The target was signal peptidase I from Archaea, possibly a single domain of it.

Target sequence: MEVLKGNFNEGNEKHRGWIIGHFIDEKSPFHSKDFEIKWGRYKKGDSKISIGKNLKSETLTIMIHGRLKIIFPEYKKTFILDKEGDYLFFPKNISHSWVAEEDCMIIGIRWPSIPNDQKIV

Starting nanobody (VHH), numbered sequentially along the chain: QVQLVESGGGLVRPGGSLRLSCAASGSISSLNLLGWYRQAPGKQRELVARITRSGETLYADSVKGRFTISRDNAKNAVYLQMNSLKPEDTAVYYCNAIRMFGPYKQYWGQGTQVTVSS

Computed backbone of the complex, before any changes:
């Protein structure tokens, strides 16, 4: 067993901020099929390019700092996360997108971690 | 309100090229996502390409490597360069824009026909 220390602000571009999940090398302690985690550092104006839904997984977004708008077009609802600790949970099969209204940092969690679980609209 | 008007469609032989243009009535710098969809007769409309404000792009697998989306904020225009065209690319192509600042809003053009045939 090895104890690992590092900094997720370094070297996480390969998976667009996703640092744990099925897409990580199976020999890595960060490989998992049970959940995936995103270290989401966004600049003002950044937005999710793929508008779509997760077919089987559920999502929790946690605000660390900044201002993030999460959009559910099918229900014409939006939610703002702008205080440390603000969170938004949403179930599978719901179309969503987001835009950073200020520079922000979030932690995103989806479970389970499944290849090809997204449908883009 | 944003109005989108496509142009550049037409008839072309297989292997040829076309460049589609989409003119917007107003600044596209405030639109978060710009894109192109297409719809062939009897088929569902499908995403072809999308570009963000920062220039990140997304392509359908069927067009990857052959099509290039770009934006020109000074000209308020979005372009789709289509190379190595195939008969299966025949469709009406629609410009699409999405505003996420303020109220969420989606805008569509009227479409331009692209026909690839010998």
């Amino acid at each position: 067993m090895e104890v690992l220390k590092g900094n997720f602000n370094e070297g996480n571009e390969k998976h667009r901020g996703w640092i744990i999940g099925h897409f990580i090398d199976e020999k890595s302690p960060f490989h998992s099929k049970d959940f995936e985690i995103k270290w989401g550092r966004y600049k003002k104006g950044d937005s999710k390019i793929s508008i779509g839904k997760n077919l089987k997984s559920e999502t929790l977004t946690i605000m660390i700092h900044g201002r993030l708008k999460i959009i559910f077009p099918e229900y014409k609802k939006t939610f703002i996360l702008d205080k440390e600790g603000d969170y938004l949970f949403f179930p599978k099969n719901i179309s969503h997108s987001w835009v950073a209204e200020e520079d922000c940092m979030i932690i995103g969690i989806r479970w389970p971690s499944i290849p090809n679980d997204q449908k883009i609209v | 309100q944003v109005q989108l008007v496509e142009s550049g469609g037409g008839l072309v032989r297989p292997g040829g090229s076309l460049r589609l243009s989409c003119a917007a009535s107003g600044s596209i710098s405030s639109l978060n996502l710009l894109g192109w969809y297409r719809q062939a007769p009897g088929k569902q409309r499908e995403l072809v390409a999308r570009i963000t404000r920062s220039g990140e792009t997304l392509y359908a697998d069927s067009v990857k490597g052959r099509f290039t989306i770009s934006r020109d904020n000074a000209k308020n225009a979005v372009y789709l360069q289509m190379n190595s065209l195939k008969p299966e690319d025949t469709a009406v192509y629609y410009c699409n824009a999405i505003r996420m600042f303020g109220p969420y809003k989606q805008y569509w053009g009227q479409g331009t026909q692209v026909t690839v045939s010998s």

All structures, and every change in binding, were computed rather than measured.

The first variant was Arg50Pro/Tyr104Arg. The binder's Arg50, in CDR2, had packed against target Ile49 and hydrogen-bonded to the backbone of Ile49 and Val121, while Tyr104, in CDR3, had rested on target Ile71 and Pro73. Predicted binding was much weaker, and the starting sequence remained the working design. No reliable complex was obtained. Proline cannot donate hydrogen bonds and arginine puts a charge beside a nonpolar patch, so either mutation could have been responsible.

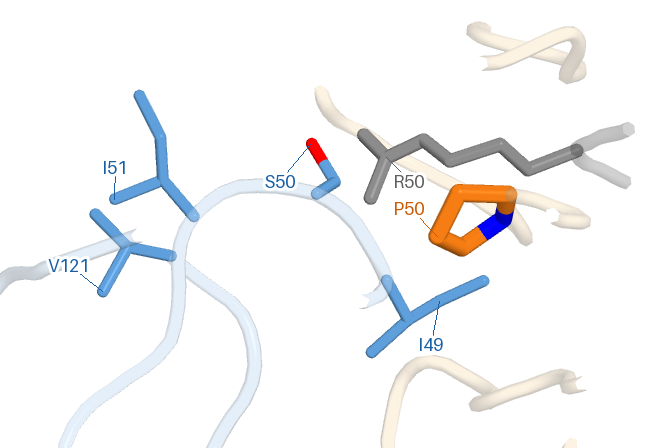
Arg50Pro beside target Ile49, Ser50, Ile51 and Val121, with the old side chain in gray, the new one in orange and target residues in blue. Dashes in these pictures mark polar contacts in a single prediction; a bond that most other predictions lack is treated as absent in the text.

Glu56Ile replaced a CDR2 glutamate that formed a salt bridge with target Arg16 and lay against Ile49. The prediction was that binding deteriorated sharply, and the mutation was dropped. The binder could not be placed with confidence. A branched, nonpolar side chain was probably a poor neighbor for the charged end of Arg16, although this variant alone did not show that a negative charge was needed.

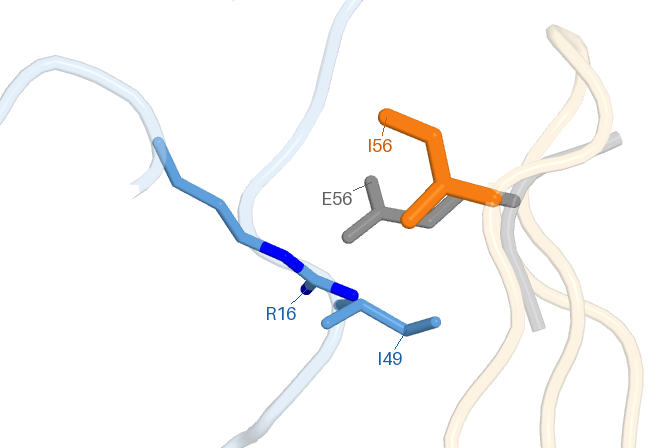
Glu56Ile with target Arg16 and Ile49.

Leu31Met/Met100Leu/Phe101Met altered CDR1 and CDR3. Leu31 had no lasting contact with the target. Met100 packed against target Ile71 and Val99 and made a backbone hydrogen bond to Lys69, and Phe101 lay on target Gly45 and Val99. Relative to the working design, the computed outcome was a wash, and the variant was not kept. Leu100 preserved the methionine's contacts, while Met101 touched Lys44 and Val99. Binder Leu47 gained target Ile120, but binder Leu33 lost target Ile51, and Arg50 lost its hold on Ile49. These gains and losses may have offset one another.

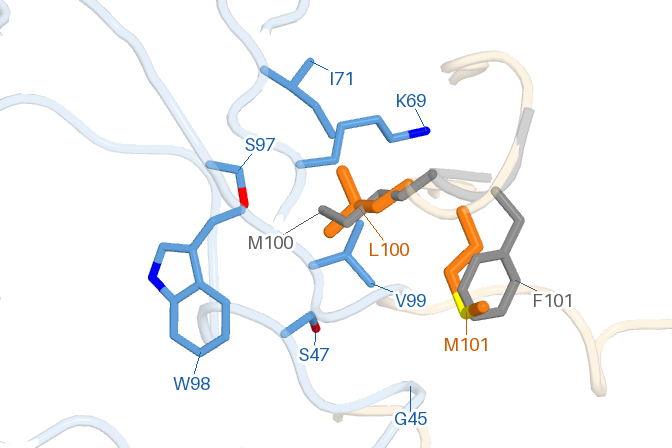
Met100Leu and Phe101Met with target residues including Gly45, Lys69, Ile71 and Val99.

Met100Trp introduced a bicyclic ring where the methionine met target Lys69, Ile71 and Val99. This binder was expected to bind far less avidly than the working design and was discarded. It yielded no dependable pose. The rigid indole was probably too bulky for a site on the target's strands that had accommodated a slender, flexible chain.

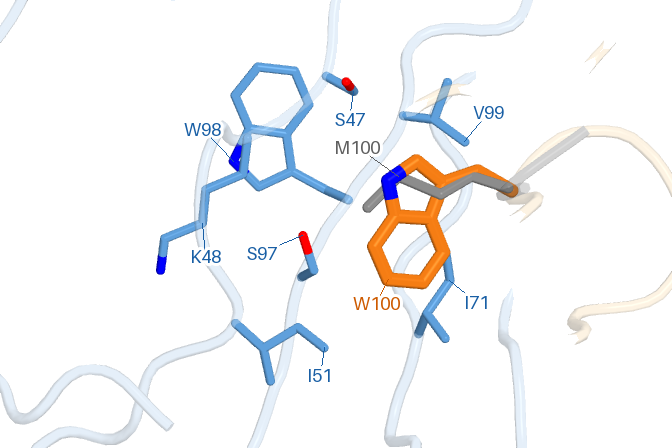
Met100Trp near target Ile51, Ile71, Ser97, Trp98 and Val99.

Met100Leu was then tested alone, replacing the same side chain between target Ile71 and Val99. The binder showed a predicted loss in affinity, and Met100 stayed. Leucine retained the local packing and the backbone bond to Lys69. Elsewhere, however, binder Leu33 parted from target Ile51, binder Leu58 from target Ser50, and framework Tyr37 lost its hydrogen bond to target Val121. The branched side chain may have shifted the binder's seating, a cost that the accompanying mutations had perhaps masked in the earlier triple variant.

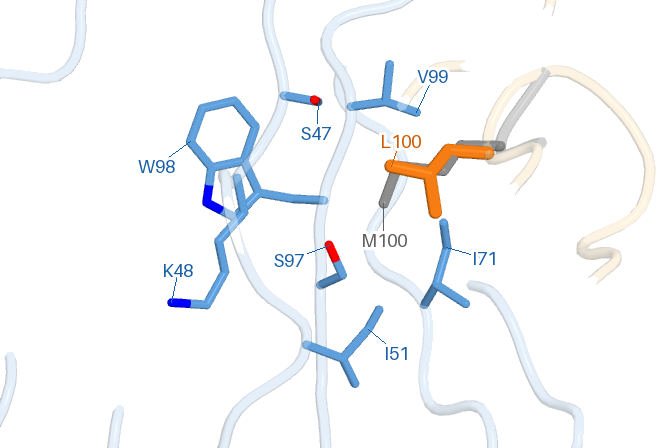
Met100Leu near target Ile51, Ile71, Ser97, Trp98 and Val99.

Thr52Pro/Arg53Phe changed adjacent CDR2 residues, of which Thr52 packed against target Ile49 and Arg53 only grazed Gly45. Modelled binding was much weaker, and neither mutation was retained. Pro52 still touched Ile49, but Phe53 found no stable partner. Binder Ile98 gained target Ile51, whereas Leu33, Glu56 and Leu58 lost their packing on target Ile51, Ile49 and Ser50, respectively. Proline may have distorted the loop, though its effect was not separable from that of the phenylalanine.

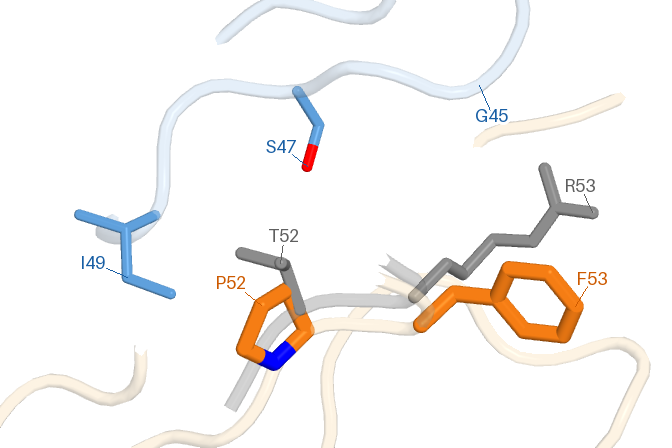
Thr52Pro and Arg53Phe with target Gly45, Ser47 and Ile49.

Thr52Asn exchanged the threonine lying against target Ile49 for an amide. The calculation indicated that binding improved, and this variant became the working design. Asn52 kept the Ile49 contact and added a hydrogen bond to the backbone of target Ser47, while binder Leu58 gained target Ile120. The amide, which reaches further than a threonine hydroxyl, probably suited the exposed backbone of this target loop.

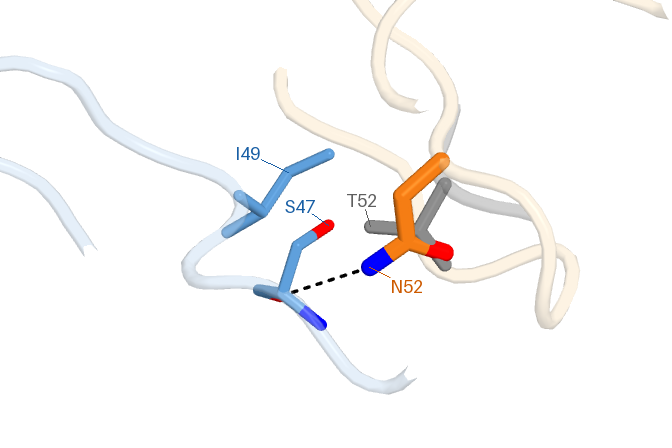
Thr52Asn with target Ser47 and Ile49.

Arg50Trp/Ile51Val/Glu56Asp changed three CDR2 residues around target Ile49. Arg50 packed against it and bonded to its backbone, binder Ile51 brushed it, and Glu56 lay on it while pairing with target Arg16. Against the working design, the predicted outcome was a large loss, and the variant was set aside. No credible pose emerged. Tryptophan may have crowded the target loop, or the shorter aspartate may have fitted poorly between Arg16 and Ile49, but no mutation was isolated.

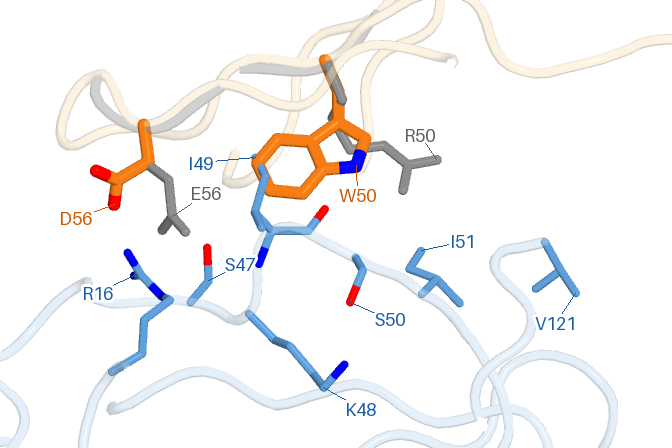
Arg50Trp and Glu56Asp, laid onto the earlier design's pose, with target Arg16, Ile49, Ser50 and Val121.

Arg50Tyr replaced only the arginine that packed on target Ile49 and bonded to its backbone. This binder was expected to bind more avidly than the working design and took its place. Tyr50 gave up the hydrogen bond and packed against target Ile49 and Ser50. Binder Leu33 moved from target Ile51 to Ser50, which Leu58 left, while binder Ile98 picked up target Ile51 and binder Leu47 reached Ile120. A flat, uncharged ring probably covered this stretch of loop better than arginine had.

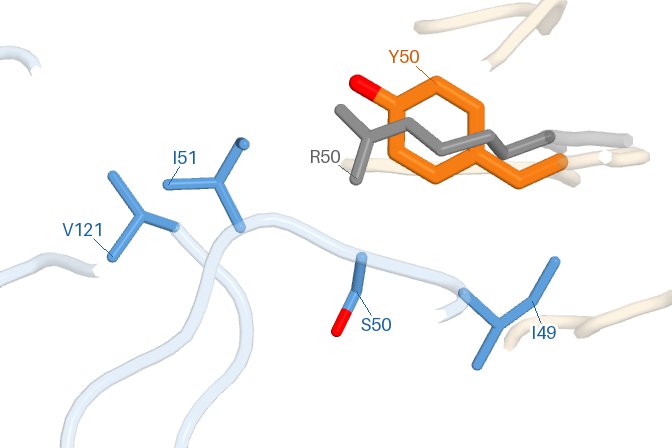
Arg50Tyr with target Ile49, Ser50, Ile51 and Val121.

Leu33Arg/Phe101Tyr/Tyr104Gln affected three packing residues. Leu33, in CDR1, lay on target Ile49 and Ser50, Phe101 on Gly45, Val99 and Glu101, and Tyr104 on Ile71 and Pro73. The binder showed a large computed loss in affinity, and the working design was unchanged. Its position on the target was left uncertain. All three replacements were more polar and may have spoiled nonpolar contacts, but their individual effects were unknown.

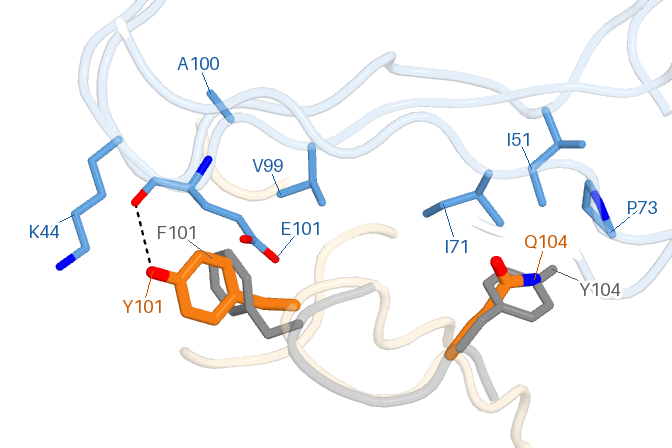
Phe101Tyr and Tyr104Gln with target residues including Lys44, Ile71, Pro73, Val99 and Glu101.

Glu56Gln removed the charge from the residue that paired with target Arg16 and packed against both Arg16 and Ile49. Predicted binding was about the same, and the glutamate was kept. Gln56 made no salt bridge and only skimmed target Ser47 and Ile49. The ion pair therefore seemed to contribute little, and the earlier isoleucine result more likely reflected shape or lost polarity than lost charge.

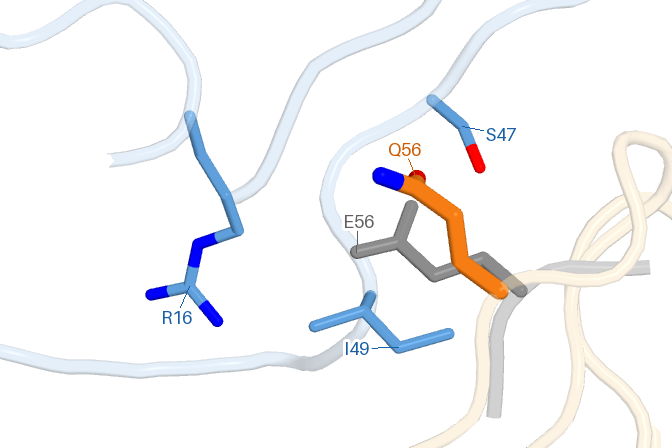
Glu56Gln with target Arg16, Ser47 and Ile49.

Leu31Met/Ile51Thr involved two binder residues at the margin of the interface. Leu31 had no persistent target contact, and Ile51 touched target Ile49 only lightly. In the model, binding improved, and both mutations entered the working design. Met31 remained clear of the target, and Thr51 was as marginal as the isoleucine. The contacts did not explain the gain, which could not be assigned to either mutation.

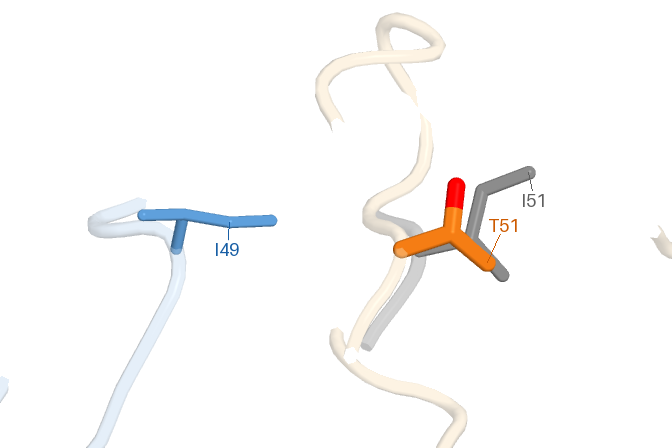
Ile51Thr with target Ile49.

Glu56Gln was tried again in this updated background, where the glutamate still paired with target Arg16 and lay against Ile49. Compared with the working design, the predicted result was essentially even, so Glu56 remained. Gln56 kept the packing on Ile49 without the salt bridge, supporting the inference that a neutral polar side chain of similar length sufficed.

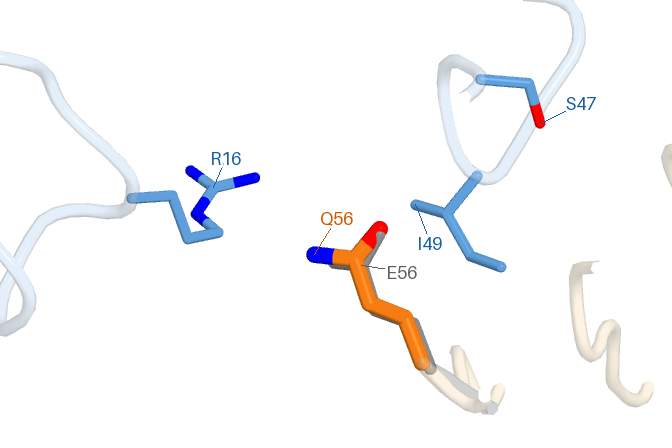
Glu56Gln in the updated background, with target Arg16, Ser47 and Ile49.

Asn32Ser/Gly55Asp/Phe101Met placed a mutation in each CDR. Asn32 had made glancing contact with target Gly45, Ser47 and Val99, Gly55 had no steady partner, and Phe101 had packed on Gly45 and Val99. This binder was expected to bind more avidly and became the working design. Ser32 formed a backbone hydrogen bond to target Ser47, Met101 packed against target Lys44, Val99 and Glu101, and Asp55 stayed off the interface. Binder Ser54 also gained a hydrogen bond to target Asp46, and Met100 reached target Ser97. Smaller or more flexible side chains may have let the loops settle closer, although no single mutation could be credited.

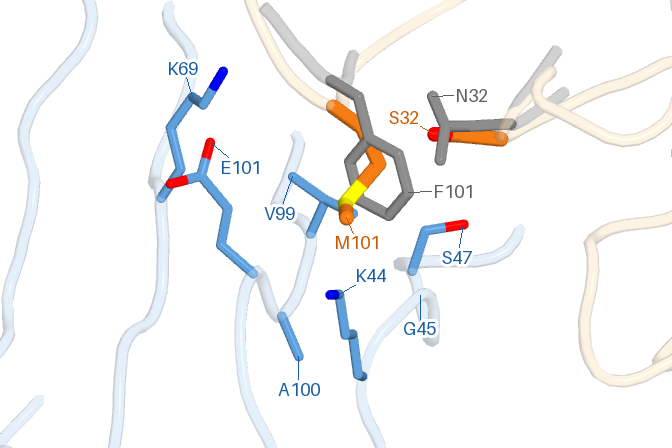
Phe101Met and Asn32Ser with target residues including Lys44, Gly45, Ser47, Val99 and Glu101.

Leu58Asn/Tyr104Thr replaced the CDR2 leucine lying on target Ile49 and Ile120 and the CDR3 tyrosine covering Ile71 and Pro73. The predicted affinity fell far below that of the working design, and the variant was not adopted. Asn58 touched the same isoleucines, while Thr104 left Ile71 and Pro73 and hydrogen-bonded to target Lys69. Binder Leu47, Met100 and Met101 gained target Val121, Trp98 and Gly45, respectively. These additions apparently did not make up for uncovering the nonpolar patch, for placing an amide against the isoleucines, or for both.

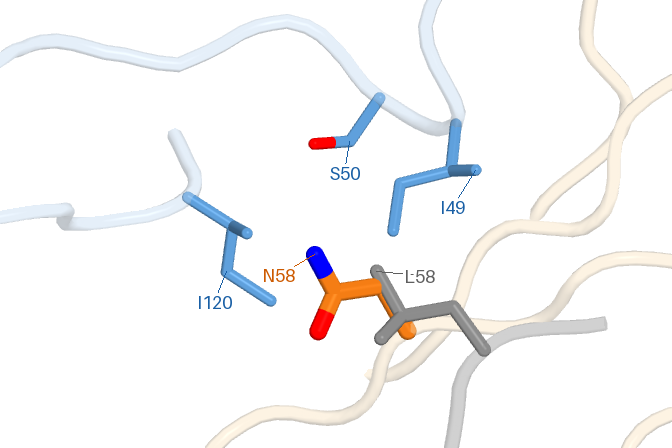
Leu58Asn with target Ile49, Ser50 and Ile120.

Tyr50Phe removed the hydroxyl from the ring that packed against target Ile49 and Ser50. Computed binding was about the same, and Tyr50 was retained. Phe50 kept the Ser50 contact but not the one with Ile49. The earlier benefit of tyrosine thus probably came from its ring, or from removing the arginine, with little owed to the hydroxyl.

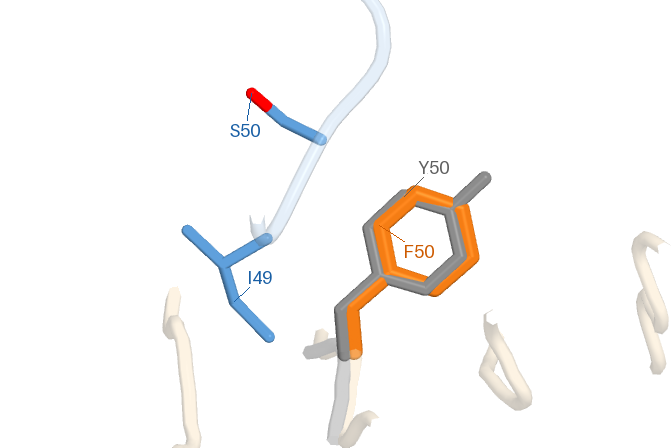
Tyr50Phe with target Ile49 and Ser50.

The best design overall carried Leu31Met/Asn32Ser/Arg50Tyr/Ile51Thr/Thr52Asn/Gly55Asp/Phe101Met. It was predicted to bind far better than the starting nanobody, with a confidently modelled interface.

Final sequence: QVQLVESGGGLVRPGGSLRLSCAASGSISSMSLLGWYRQAPGKQRELVAYTNRSDETLYADSVKGRFTISRDNAKNAVYLQMNSLKPEDTAVYYCNAIRMMGPYKQYWGQGTQVTVSS

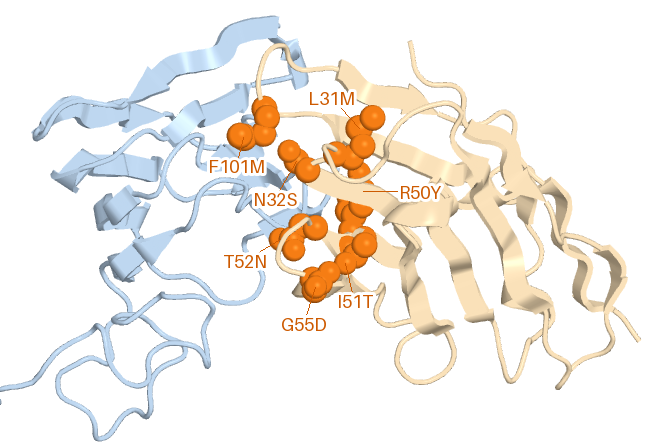
The final complex, with the target in pale blue, the binder in pale orange and the side chains that differ from the start as orange spheres.

Taken together, the predictions favored a binder that surrounded target Ile49 and Ser50 with packing residues and hydrogen-bonded to the adjoining loop. The clearest preferences were for a single aromatic ring at binder position 50 and asparagine at 52, which reached the backbone of target Ser47. Leu33 and Leu58 completed the packing, and Ser32 and Ser54 bonded to target Ser47 and Asp46. Position 56 accepted a long polar side chain, charged or neutral. Framework Tyr37 and Leu47 engaged target Val121 and Ile120.

In CDR3, the predictions favored methionine at 100 against target Ile71 and Val99, with either methionine or phenylalanine accepted at 101. The best design also had Ile98 on target Ile51, Tyr104 over Ile71 and Pro73, and backbone hydrogen bonds from Met100 and Gly102 to target Lys69. Single mutations argued against isoleucine at 56 and against tryptophan or, less strongly, leucine at 100. Proline at 50 or 52, tryptophan at 50, polar replacements for Leu33 or Leu58, and removal of the Tyr104 ring were also disfavored, though only in combination with other mutations.